# Side-chain changes in a minibinder against octaprenyl diphosphate synthase

Target sequence: MANADAATQDALRLFGLHIGTAFQLIDDALDYDGDAVSLGKNVGDDLAEGKPTLPLIHAMTQCSESETKLIRECLSNKTPLLPDTLAQVISIIRESGSLEYTRAKAQEQATLALSKLSLLPPSVYRDALHTLAEFSVARNV

Starting binder sequence: RRHLTPREFLRRFKPILADAAARAASSSDDDDADSLLARALVEIYGVFERAFRRSRFFRLLLRR

Backbone model:
Amino acid sequence: MANADAATQDALRLFGLHIGTAFQLIDDALDYDGDAVSLGKNVGDDLAEGKPTLPLIHAMTQCSESETKLIRECLSNKTPLLPDTLAQVISIIRESGSLEYTRAKAQEQATLALSKLSLLPPSVYRDALHTLAEFSVARNV
Amino acid sequence: RRHLTPREFLRRFKPILADAAARAASSSDDDDADSLLARALVEIYGVFERAFRRSRFFRLLLRR
């Protein structure tokens, strides 16, 4: 009979899914991070491209109706974002705690990934996967 | 506690990845845990590396 091979493969599949999600969430938060070294001309690319990512989606659940309408208009408009509008959206995201929310969700995903590794026998490969999970949510450059 | 920079992580990770790839290429199907884990590491890292190279985190490293 198939030994624990099916359970092990499922654990590894779920690990990969959770790590990929965690990494993507951190990357989405970086698009709006005002403390990043590259804050200058590269902030808000997802908004400019009409990509509704978690920091923006969560902010829309926390802000006023008028602020929500502003954000929806930015997402549906392919013209370049004006600096004042971009600054306003960044302020909404920060004041709603949406960057912290997004990072917390990424950490939840990394924790789920690590829980799948605990089902596996010790090995240098398990250790490497553990390190990869921790790296996926790191934001120190 | 400080974590590794992306470059330090990749430098330390490459030998382990190379070992995993060699083990994955030399073993038959999933007849032991190390071979299964080695294959999984190669596959998961491959997906991660592609996402990493497209990420704004990676683009920030290459701005200069």
């Amino acid at each position: 009979m198939a030994n624990a091979d099916a359970a092990t493969q499922d654990a590894l599949r779920l690990f990969g899914l959770h790590i990929g999600t965690a990494f993507q969430l951190i990357d989405d938060a970086l698009d709006y991070d005002g403390d990043a070294v590259s804050l200058g001309k590269n902030v808000g690319d997802d908004l400019a491209e009409g990509k509704p990512t978690l920091p923006l989606i969560h902010a829309m659940t926390q802000c006023s109706e008028s602020e929500t309408k502003l954000i929806r208009e930015c997402l549906s408009n392919k013209t370049p974002l004006l600096p004042d509008t971009l600054a306003q959206v960044i302020s909404i995201i920060r004041e709603s705690g949406s960057l912290e929310y997004t990072r917390a969700k990424a950490q939840e995903q990394a924790t789920l990934a690590l829980s799948k590794l605990s089902l596996l026998p010790p090995s240098v490969y398990r250790d490497a996967l553990h390190t990869l999970a921790e790296f996926s949510v790191a934001r120190n450059v | 506690r400080r974590h590794l920079t992306p470059r330090e992580f990749l430098r330390r990770f490459k030998p382990i990845l190379a070992d995993a790839a060699a083990r994955a290429a030399s073993s038959s199907d999933d007849d032991d845990a190390d071979s299964l884990l080695a294959r999984a590491l190669v596959e998961i890292y491959g997906v991660f590396e592609r996402a990493f190279r497209r990420s704004r985190f990676f683009r920030l490293l290459l701005r200069r």

The target was octaprenyl diphosphate synthase from Gammaproteobacteria, and the binder was a three-helix design of 64 residues. All structures and effects on binding described here were a prediction model's estimates, presumably reasonable but never measured.

At one end of the site, binder helices 1 and 2 gathered around target Tyr125, with helix 2 also touching target Leu12. In the middle, they covered a largely hydrophobic surface that included target Phe15, Phe23, Ala128, Leu129, Leu132 and Phe135. At the other end, binder helix 3 met an acidic patch formed by target Asp27, Asp31 and Asp46.

Each mutant was made from the best binder so far, called the parent sequence, and compared with it.

## The two ends of the site

Against the target, p.Leu37Phe was predicted to perform worse than the parent sequence. In helix 2, binder Leu37 had fitted among target Leu12, Leu120 and Tyr125. The mutant could not be placed reliably, so its contacts were unknown, but a rigid aromatic ring may have been too bulky for that space.

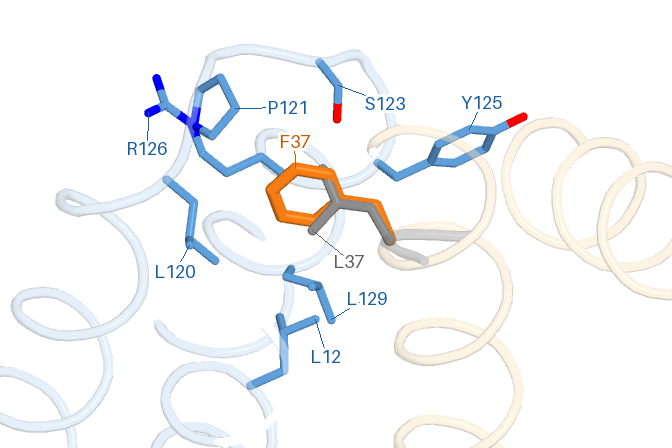
Close-up of p.Leu37Phe, with the old side chain in gray, the new one in orange, and target residues including Leu12, Leu120 and Tyr125 in blue. The close-ups each come from a single predicted structure, whose polar contacts are dashed; the discussion ignores those that don't recur across predictions.

In simulations of the complex, p.Leu60Met was predicted to bind less favorably than the parent sequence. Binder Leu60, in helix 3, had no lasting contact, and methionine only grazed target Leu39 and Lys41. Such marginal contacts did not explain the loss.

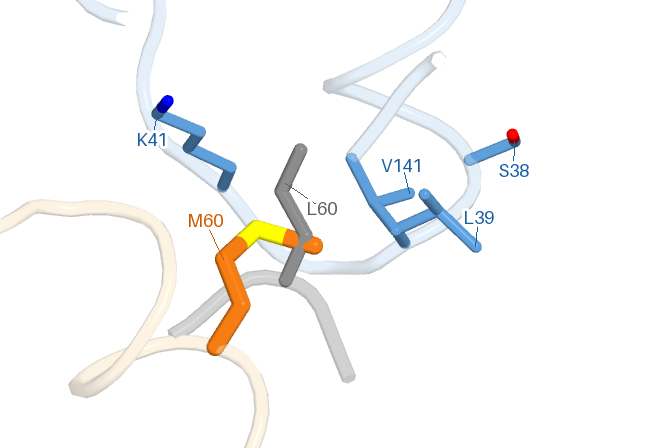
The p.Leu60Met mutation with target Ser38, Leu39, Lys41 and Val141.

## Helix 1 and its surroundings

Versus the parent sequence, p.Phe13Gln was predicted to be the stronger binder. In helix 1, binder Phe13 had simply rested on target Ala128. Glutamine kept that contact, reached target Thr131 and hydrogen-bonded to the backbone of target Ala128, which a phenyl ring cannot do.

Nearby, binder Ile16 gained contact with target Ala128, while binder Tyr45 bonded to that residue's backbone and lay against target Leu132. The slimmer side chain may have let both helices settle, outweighing lost contacts with target Ser136 and Val141. This mutant became the parent sequence.

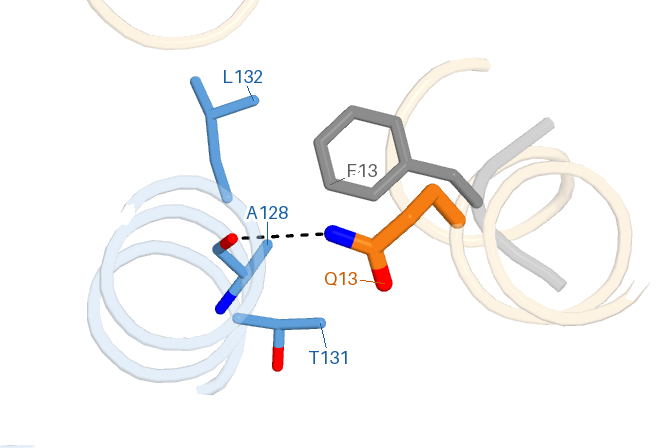
The p.Phe13Gln mutation with target Ala128, Thr131 and Leu132.

The modeled interaction of p.Phe9Gln/p.Leu60Phe lost much of the strength of the parent sequence, and no dependable pose emerged. Binder Phe9 had covered target Thr131, Leu132 and Phe135, whereas binder Leu60 had no regular partner. Putting a polar amide on that hydrophobic surface was the likelier cause, although neither mutation was tested alone.

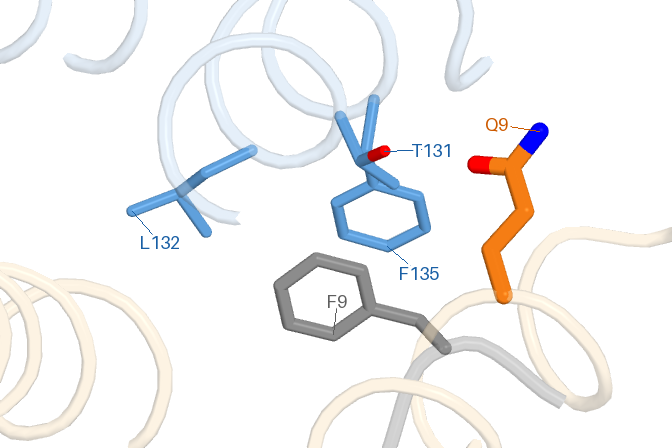
The p.Phe9Gln mutation with target Thr131, Leu132 and Phe135.

Our model estimated that p.Leu4Ala/p.Asp19Ala/p.Ala38His greatly diminished binding. Binder Leu4, in the opening loop, had only brushed the target, but binder Asp19 in helix 1 and Ala38 in helix 2 had both touched target Tyr125, the aspartate also through a hydrogen bond. The mutant's placement was uncertain. Removing that bond while crowding the tyrosine with histidine could have disrupted this end of the site.

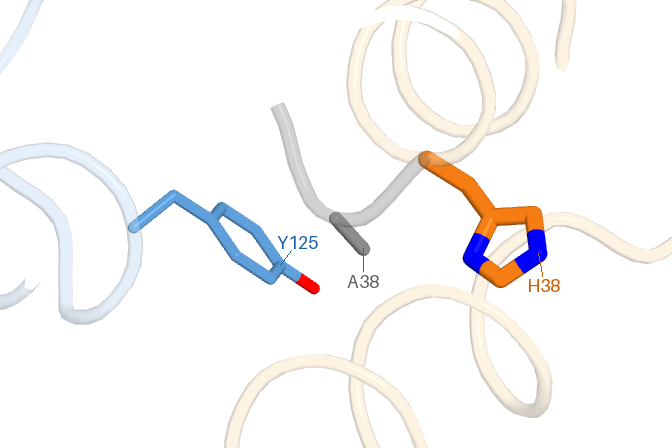
The p.Ala38His mutation with target Tyr125.

The modeled complex suggested that p.Pro6Asn/p.Ala51Leu loosened binding sharply versus the parent sequence. Binder position 6, in helix 1, still touched target Phe135, and binder Leu51, in helix 2, met target Phe23 more fully than alanine had. Binder Asp34 gained contact with target Tyr125, while binder Arg56 lost its hydrogen bond to the backbone of target Asp27. These modest changes did not account for so large a drop.

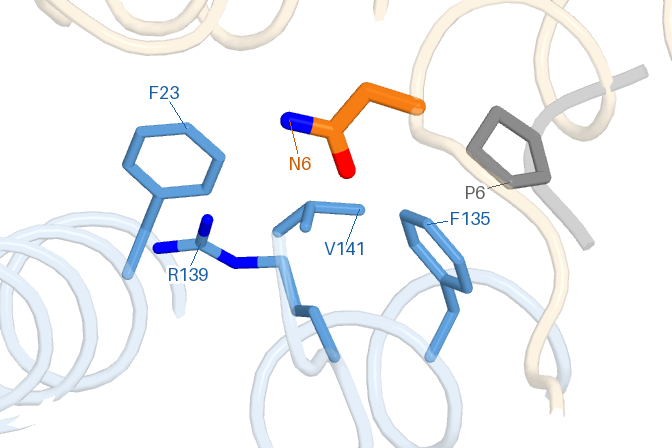
The p.Pro6Asn mutation with target Phe23, Phe135, Arg139 and Val141.

## Arginines on the periphery

Against the target, p.Arg54Lys was computed to perform worse than the parent sequence. Neither side chain made a stable contact from this position late in helix 2, and the positive charge was conserved, so the interface offered no explanation.

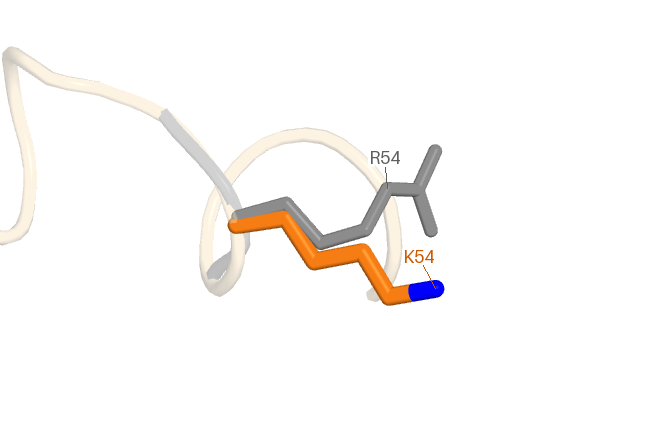
The p.Arg54Lys mutation, with no target residue close enough to draw.

In simulations, p.Arg1His was predicted to bind about as favorably as the parent sequence. Both residues stayed clear of the target at the binder's N-terminus, consistent with a neutral change. The mutation was not carried forward.

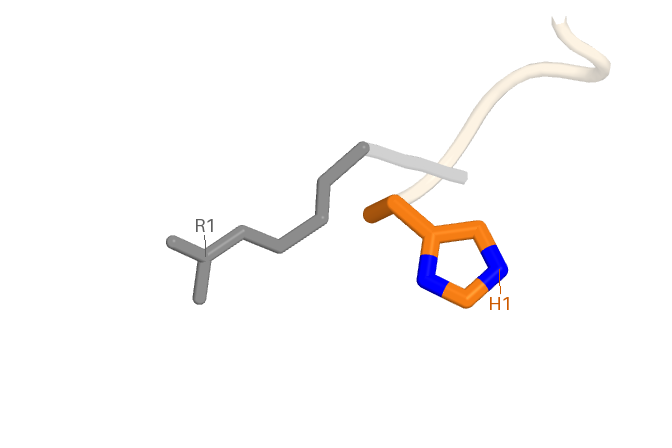
The p.Arg1His mutation, with no target residue within drawing range.

## The hydrophobic center and the acidic patch

Versus the parent sequence, p.Phe48His/p.Arg63Ala was predicted to be a far weaker binder. In helix 2, binder Phe48 had spanned target Phe23, Leu132 and Phe135, whereas histidine touched only target Ile19. Binder Tyr45 and Arg56 also lost hydrogen bonds to the target backbone. Since binder position 63 in helix 3 had no steady partner in either form, the smaller, more polar ring at 48 was the likelier culprit.

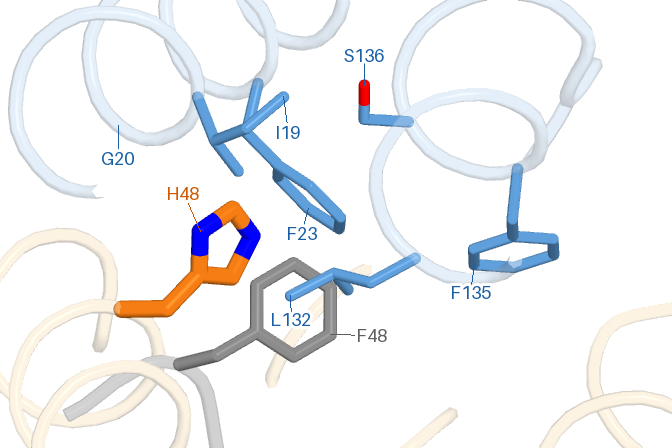
The p.Phe48His mutation with target residues including Ile19, Phe23, Leu132 and Phe135.

The computed interaction of p.Phe48Leu/p.Phe52Leu/p.Arg56Leu lost strength against the parent sequence. Both new leucines in helix 2 kept contact with target Phe23 but no longer reached target Phe135. In helix 3, binder Arg56 had formed salt bridges with target Asp27, Asp31 and Asp46, whereas leucine merely skimmed target Lys41. The pose shifted, and the loss could have reflected reduced aromatic packing, missing charge pairs or both.

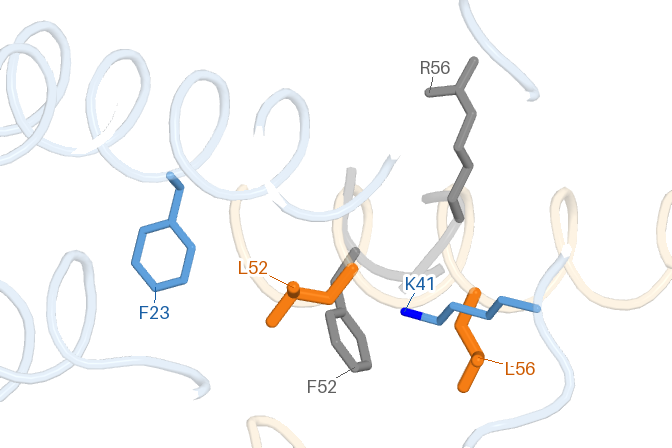
The p.Phe52Leu/p.Arg56Leu mutations with target Phe23 and Lys41, the old binder overlaid on the new pose.

Our model estimated that p.Ala40Glu/p.Arg56Pro diminished binding. Binder Glu40 kept alanine's contact with target Leu12 but brought a charge beside that nonpolar residue. Proline removed the salt bridges of binder Arg56 and, lacking an amide hydrogen, could not donate a backbone hydrogen bond. The binder moved, and its Tyr45 lost the bond to target Ala128. Either mutation could have contributed.

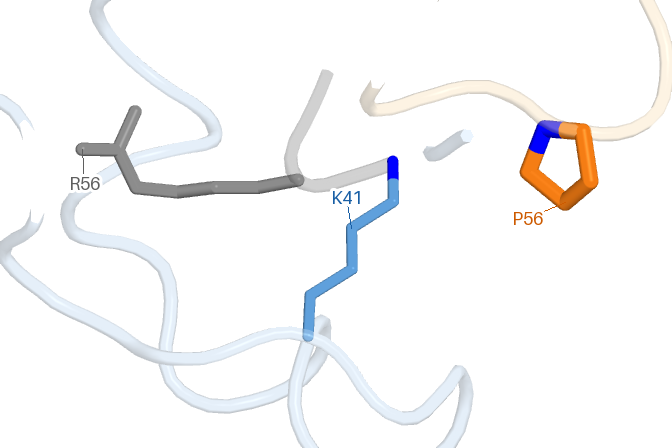
The p.Arg56Pro mutation with target Lys41, the old binder overlaid on the new pose.

The modeled complex suggested that p.Ile44Phe/p.Arg56Tyr left binding about unchanged, and the parent sequence was retained. The salt bridges vanished again, with binder Tyr56 scarcely reaching target Val141 in a shifted pose. In helix 2, however, binder Phe44 kept isoleucine's contacts with target Phe15 and Leu129 and added target Gly16. Extra packing may have offset the lost charge pairs, or those pairs may have mattered less than they appeared to.

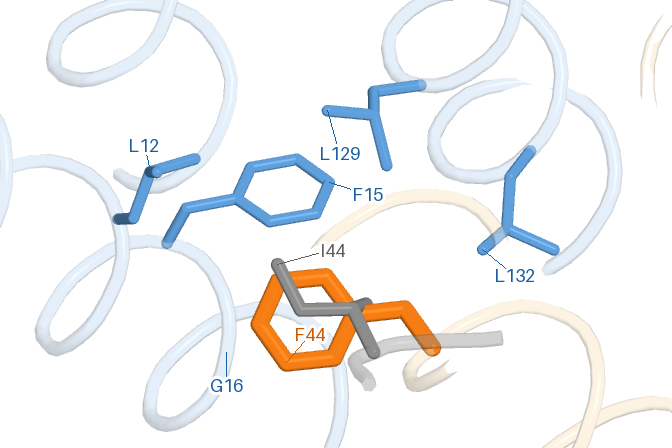
The p.Ile44Phe mutation with target residues including Phe15, Gly16 and Leu129.

Against the target, p.Pro6Met was predicted to perform on par with the parent sequence and was not adopted. Methionine lay against target Phe135 as proline had, suggesting that another nonpolar residue could serve here. Elsewhere, binder Phe48 gained target Ile19, while binder Arg56 lost part of its hold on target Asp27 and approached the like charge of target Lys41.

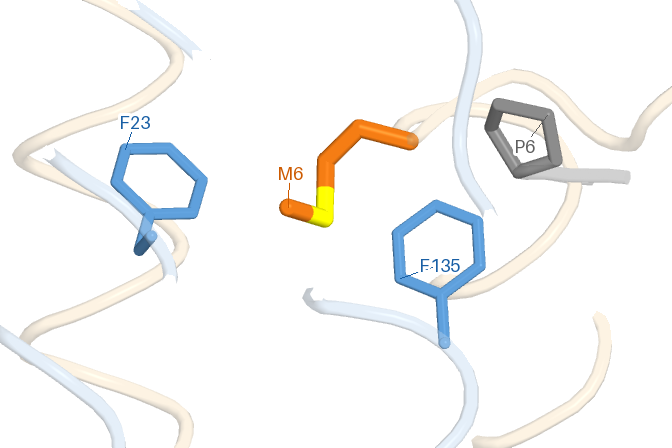
The p.Pro6Met mutation with target Phe23 and Phe135.

In simulations, p.Gln13Asn/p.Asp19Ile/p.Phe48Met was predicted to bind less favorably than the parent sequence. Binder Asn13, one methylene shorter than glutamine, no longer reached target Ala128 or Thr131. Binder Ile19 could not hydrogen-bond to target Tyr125, and binder Arg23 lost its bond to that tyrosine too. Binder Met48 held target Phe23 and Leu132 but gave up target Phe135. Each mutation removed something, so none could be singled out.

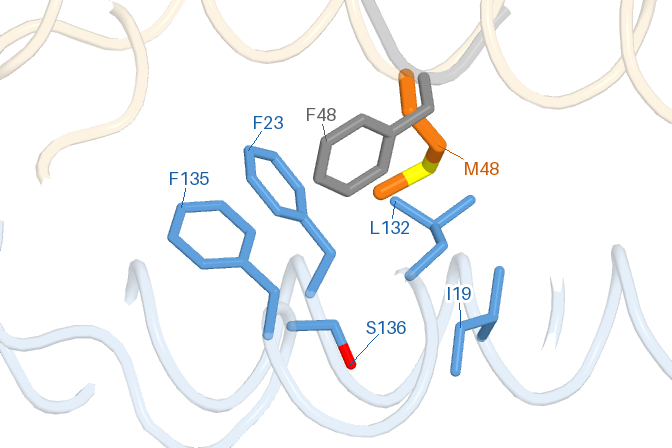
The p.Phe48Met mutation with target residues including Phe23, Leu132 and Phe135.

## Helix 2 and its neighbors

Versus the parent sequence, p.Ala38Phe/p.Ala40Val was predicted to be much the weaker binder. Binder Ala38 had sat against target Tyr125, and binder Ala40 against target Leu12. The model found no convincing arrangement for the mutant. Larger side chains may have held helix 2 off the surface, and valine also favors a helix less than alanine does.

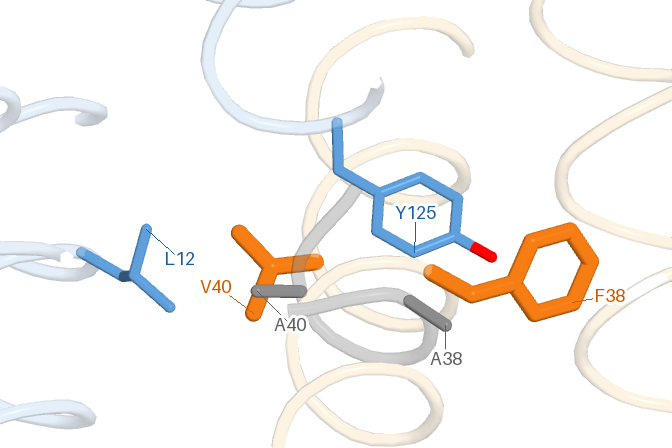
The p.Ala38Phe/p.Ala40Val mutations with target Leu12 and Tyr125.

The modeled interaction of p.Asp29Asn/p.Arg54Lys/p.Phe57Gln gained strength over the parent sequence, and all three mutations were carried forward. The contacts did not show why. Binder positions 29, in a loop, and 54 had no steady partners, and binder Gln57 in helix 3 gave up phenylalanine's contacts with target Leu30 and Asn140. Because p.Arg54Lys alone had been unfavorable, the benefit presumably came from one or both of its companions, or from the combination.

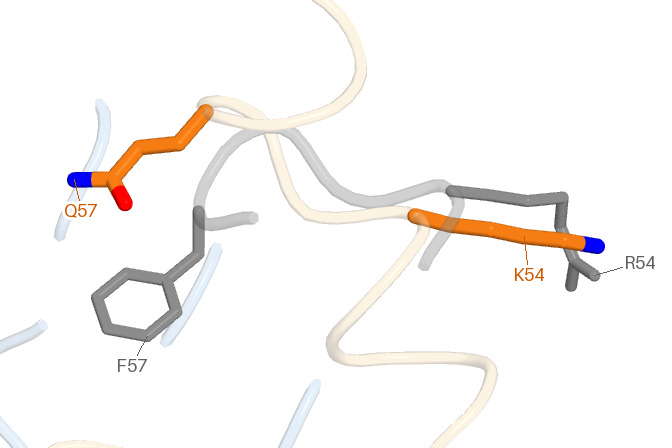
The p.Arg54Lys/p.Phe57Gln mutations, with the old binder overlaid on the new pose and no target residue near enough to draw.

Our model estimated that p.Asp34Ser/p.Ala38Gly/p.Ala51Leu diminished binding relative to the new parent sequence. Binder Ser34 and Gly38 hardly reached target Tyr125, which their predecessors had pressed against, and binder Asp19 lost its packing there as well. Binder Leu51 touched target Phe23, as alanine now did. Thinner cover around the tyrosine and glycine's flexibility were plausible causes, though p.Ala51Leu had also appeared in an earlier unfavorable mutant.

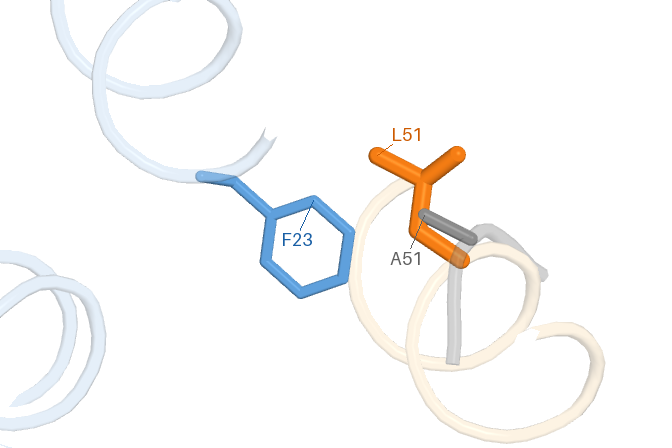
The p.Ala51Leu mutation with target Phe23.

The modeled complex suggested that p.Ala20Gly/p.Val47Arg tightened binding, and this mutant became the parent sequence. In helix 1, binder Gly20 kept only a trace of alanine's contact with target Tyr125. In helix 2, binder Arg47 just reached target Gly16, where valine had made no lasting contact. Arginine may have suited the helix better than β-branched valine, but the contacts did not explain the gain or reveal which mutation supplied it.

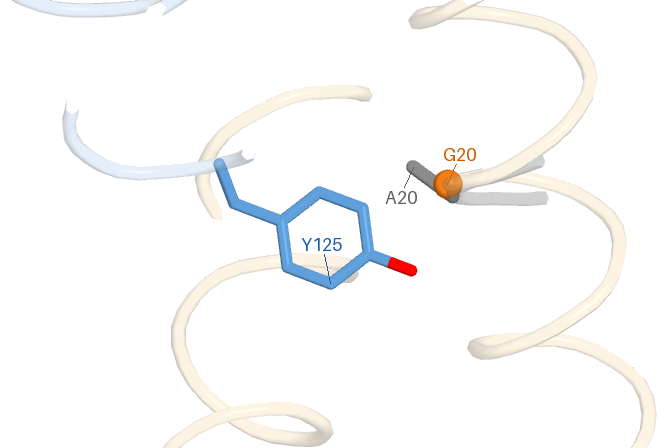
The p.Ala20Gly mutation with target Tyr125.

Against the target, p.Tyr45Ile was predicted to perform far worse than the parent sequence. From helix 2, binder Tyr45 had lain against target Ala128 and Leu132 and hydrogen-bonded to the alanine's backbone. Isoleucine, shorter and without a hydroxyl, made only glancing contact with target Leu132. This single mutation suggested that the position depended on tyrosine's reach, its hydrogen bond or both.

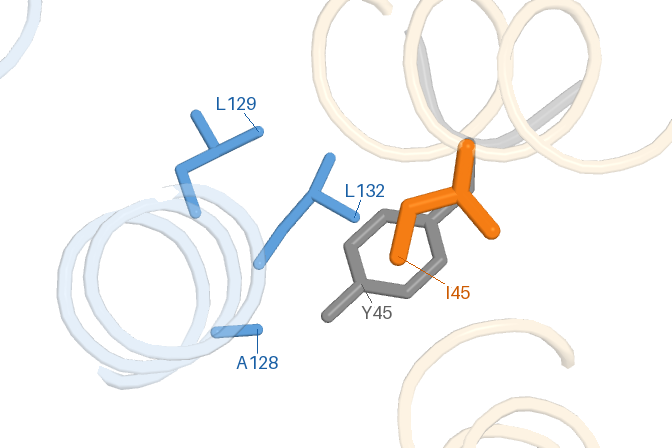
The p.Tyr45Ile mutation with target Ala128, Leu129 and Leu132.

## The whole interface

The best design carried p.Phe13Gln/p.Ala20Gly/p.Asp29Asn/p.Val47Arg/p.Arg54Lys/p.Phe57Gln. It was predicted to bind far better than the starting design, with a confidently modeled interface.

Final binder sequence: RRHLTPREFLRRQKPILADGAARAASSSNDDDADSLLARALVEIYGRFERAFRKSRQFRLLLRR

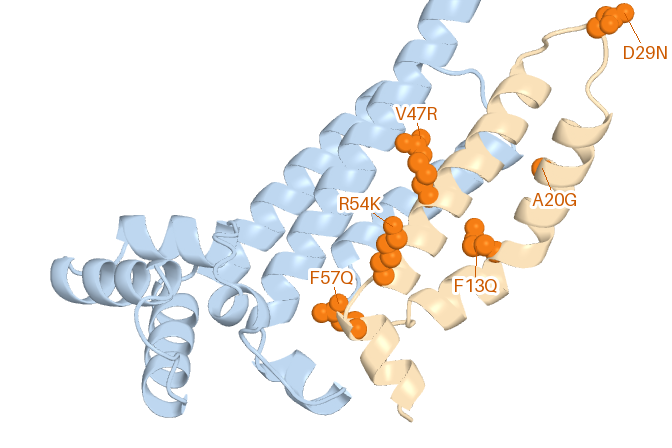
The final complex, with the target in pale blue, the binder in pale orange, and side chains that differ from the start as orange spheres.

The predictions favored aromatic binder residues over the target's hydrophobic center. The evidence was clearest for Tyr45, while support for Phe9 and Phe48 came from combined mutations. At binder position 13, glutamine was preferred to phenylalanine, perhaps because it helped Tyr45 engage, since its own contacts were no longer evident in the final complex. Binder position 6 accepted either proline or methionine.

Around target Tyr125, the favored binder kept Asp19 and Arg23 for hydrogen bonding and Asp34, Leu37 and Ala38 for close packing, with a small Ala40 beside target Leu12. At the acidic end, binder Arg56 finished paired with target Asp31, Asp45, Asp46 and Glu49, although tyrosine was tolerated there alongside p.Ile44Phe. Binder Gln57 finished against target Leu30 and Val141, but like Gly20, Asn29, Arg47 and Lys54, it was favored only as part of a group.

The predictions argued most directly against replacing binder Tyr45 with isoleucine or enlarging Leu37 to phenylalanine, and, for unclear reasons, against p.Leu60Met or p.Arg54Lys alone. With less certainty, they also discouraged polar residues at binder positions 9 and 48, leucine at 51, and departures from alanine at 38 and 40.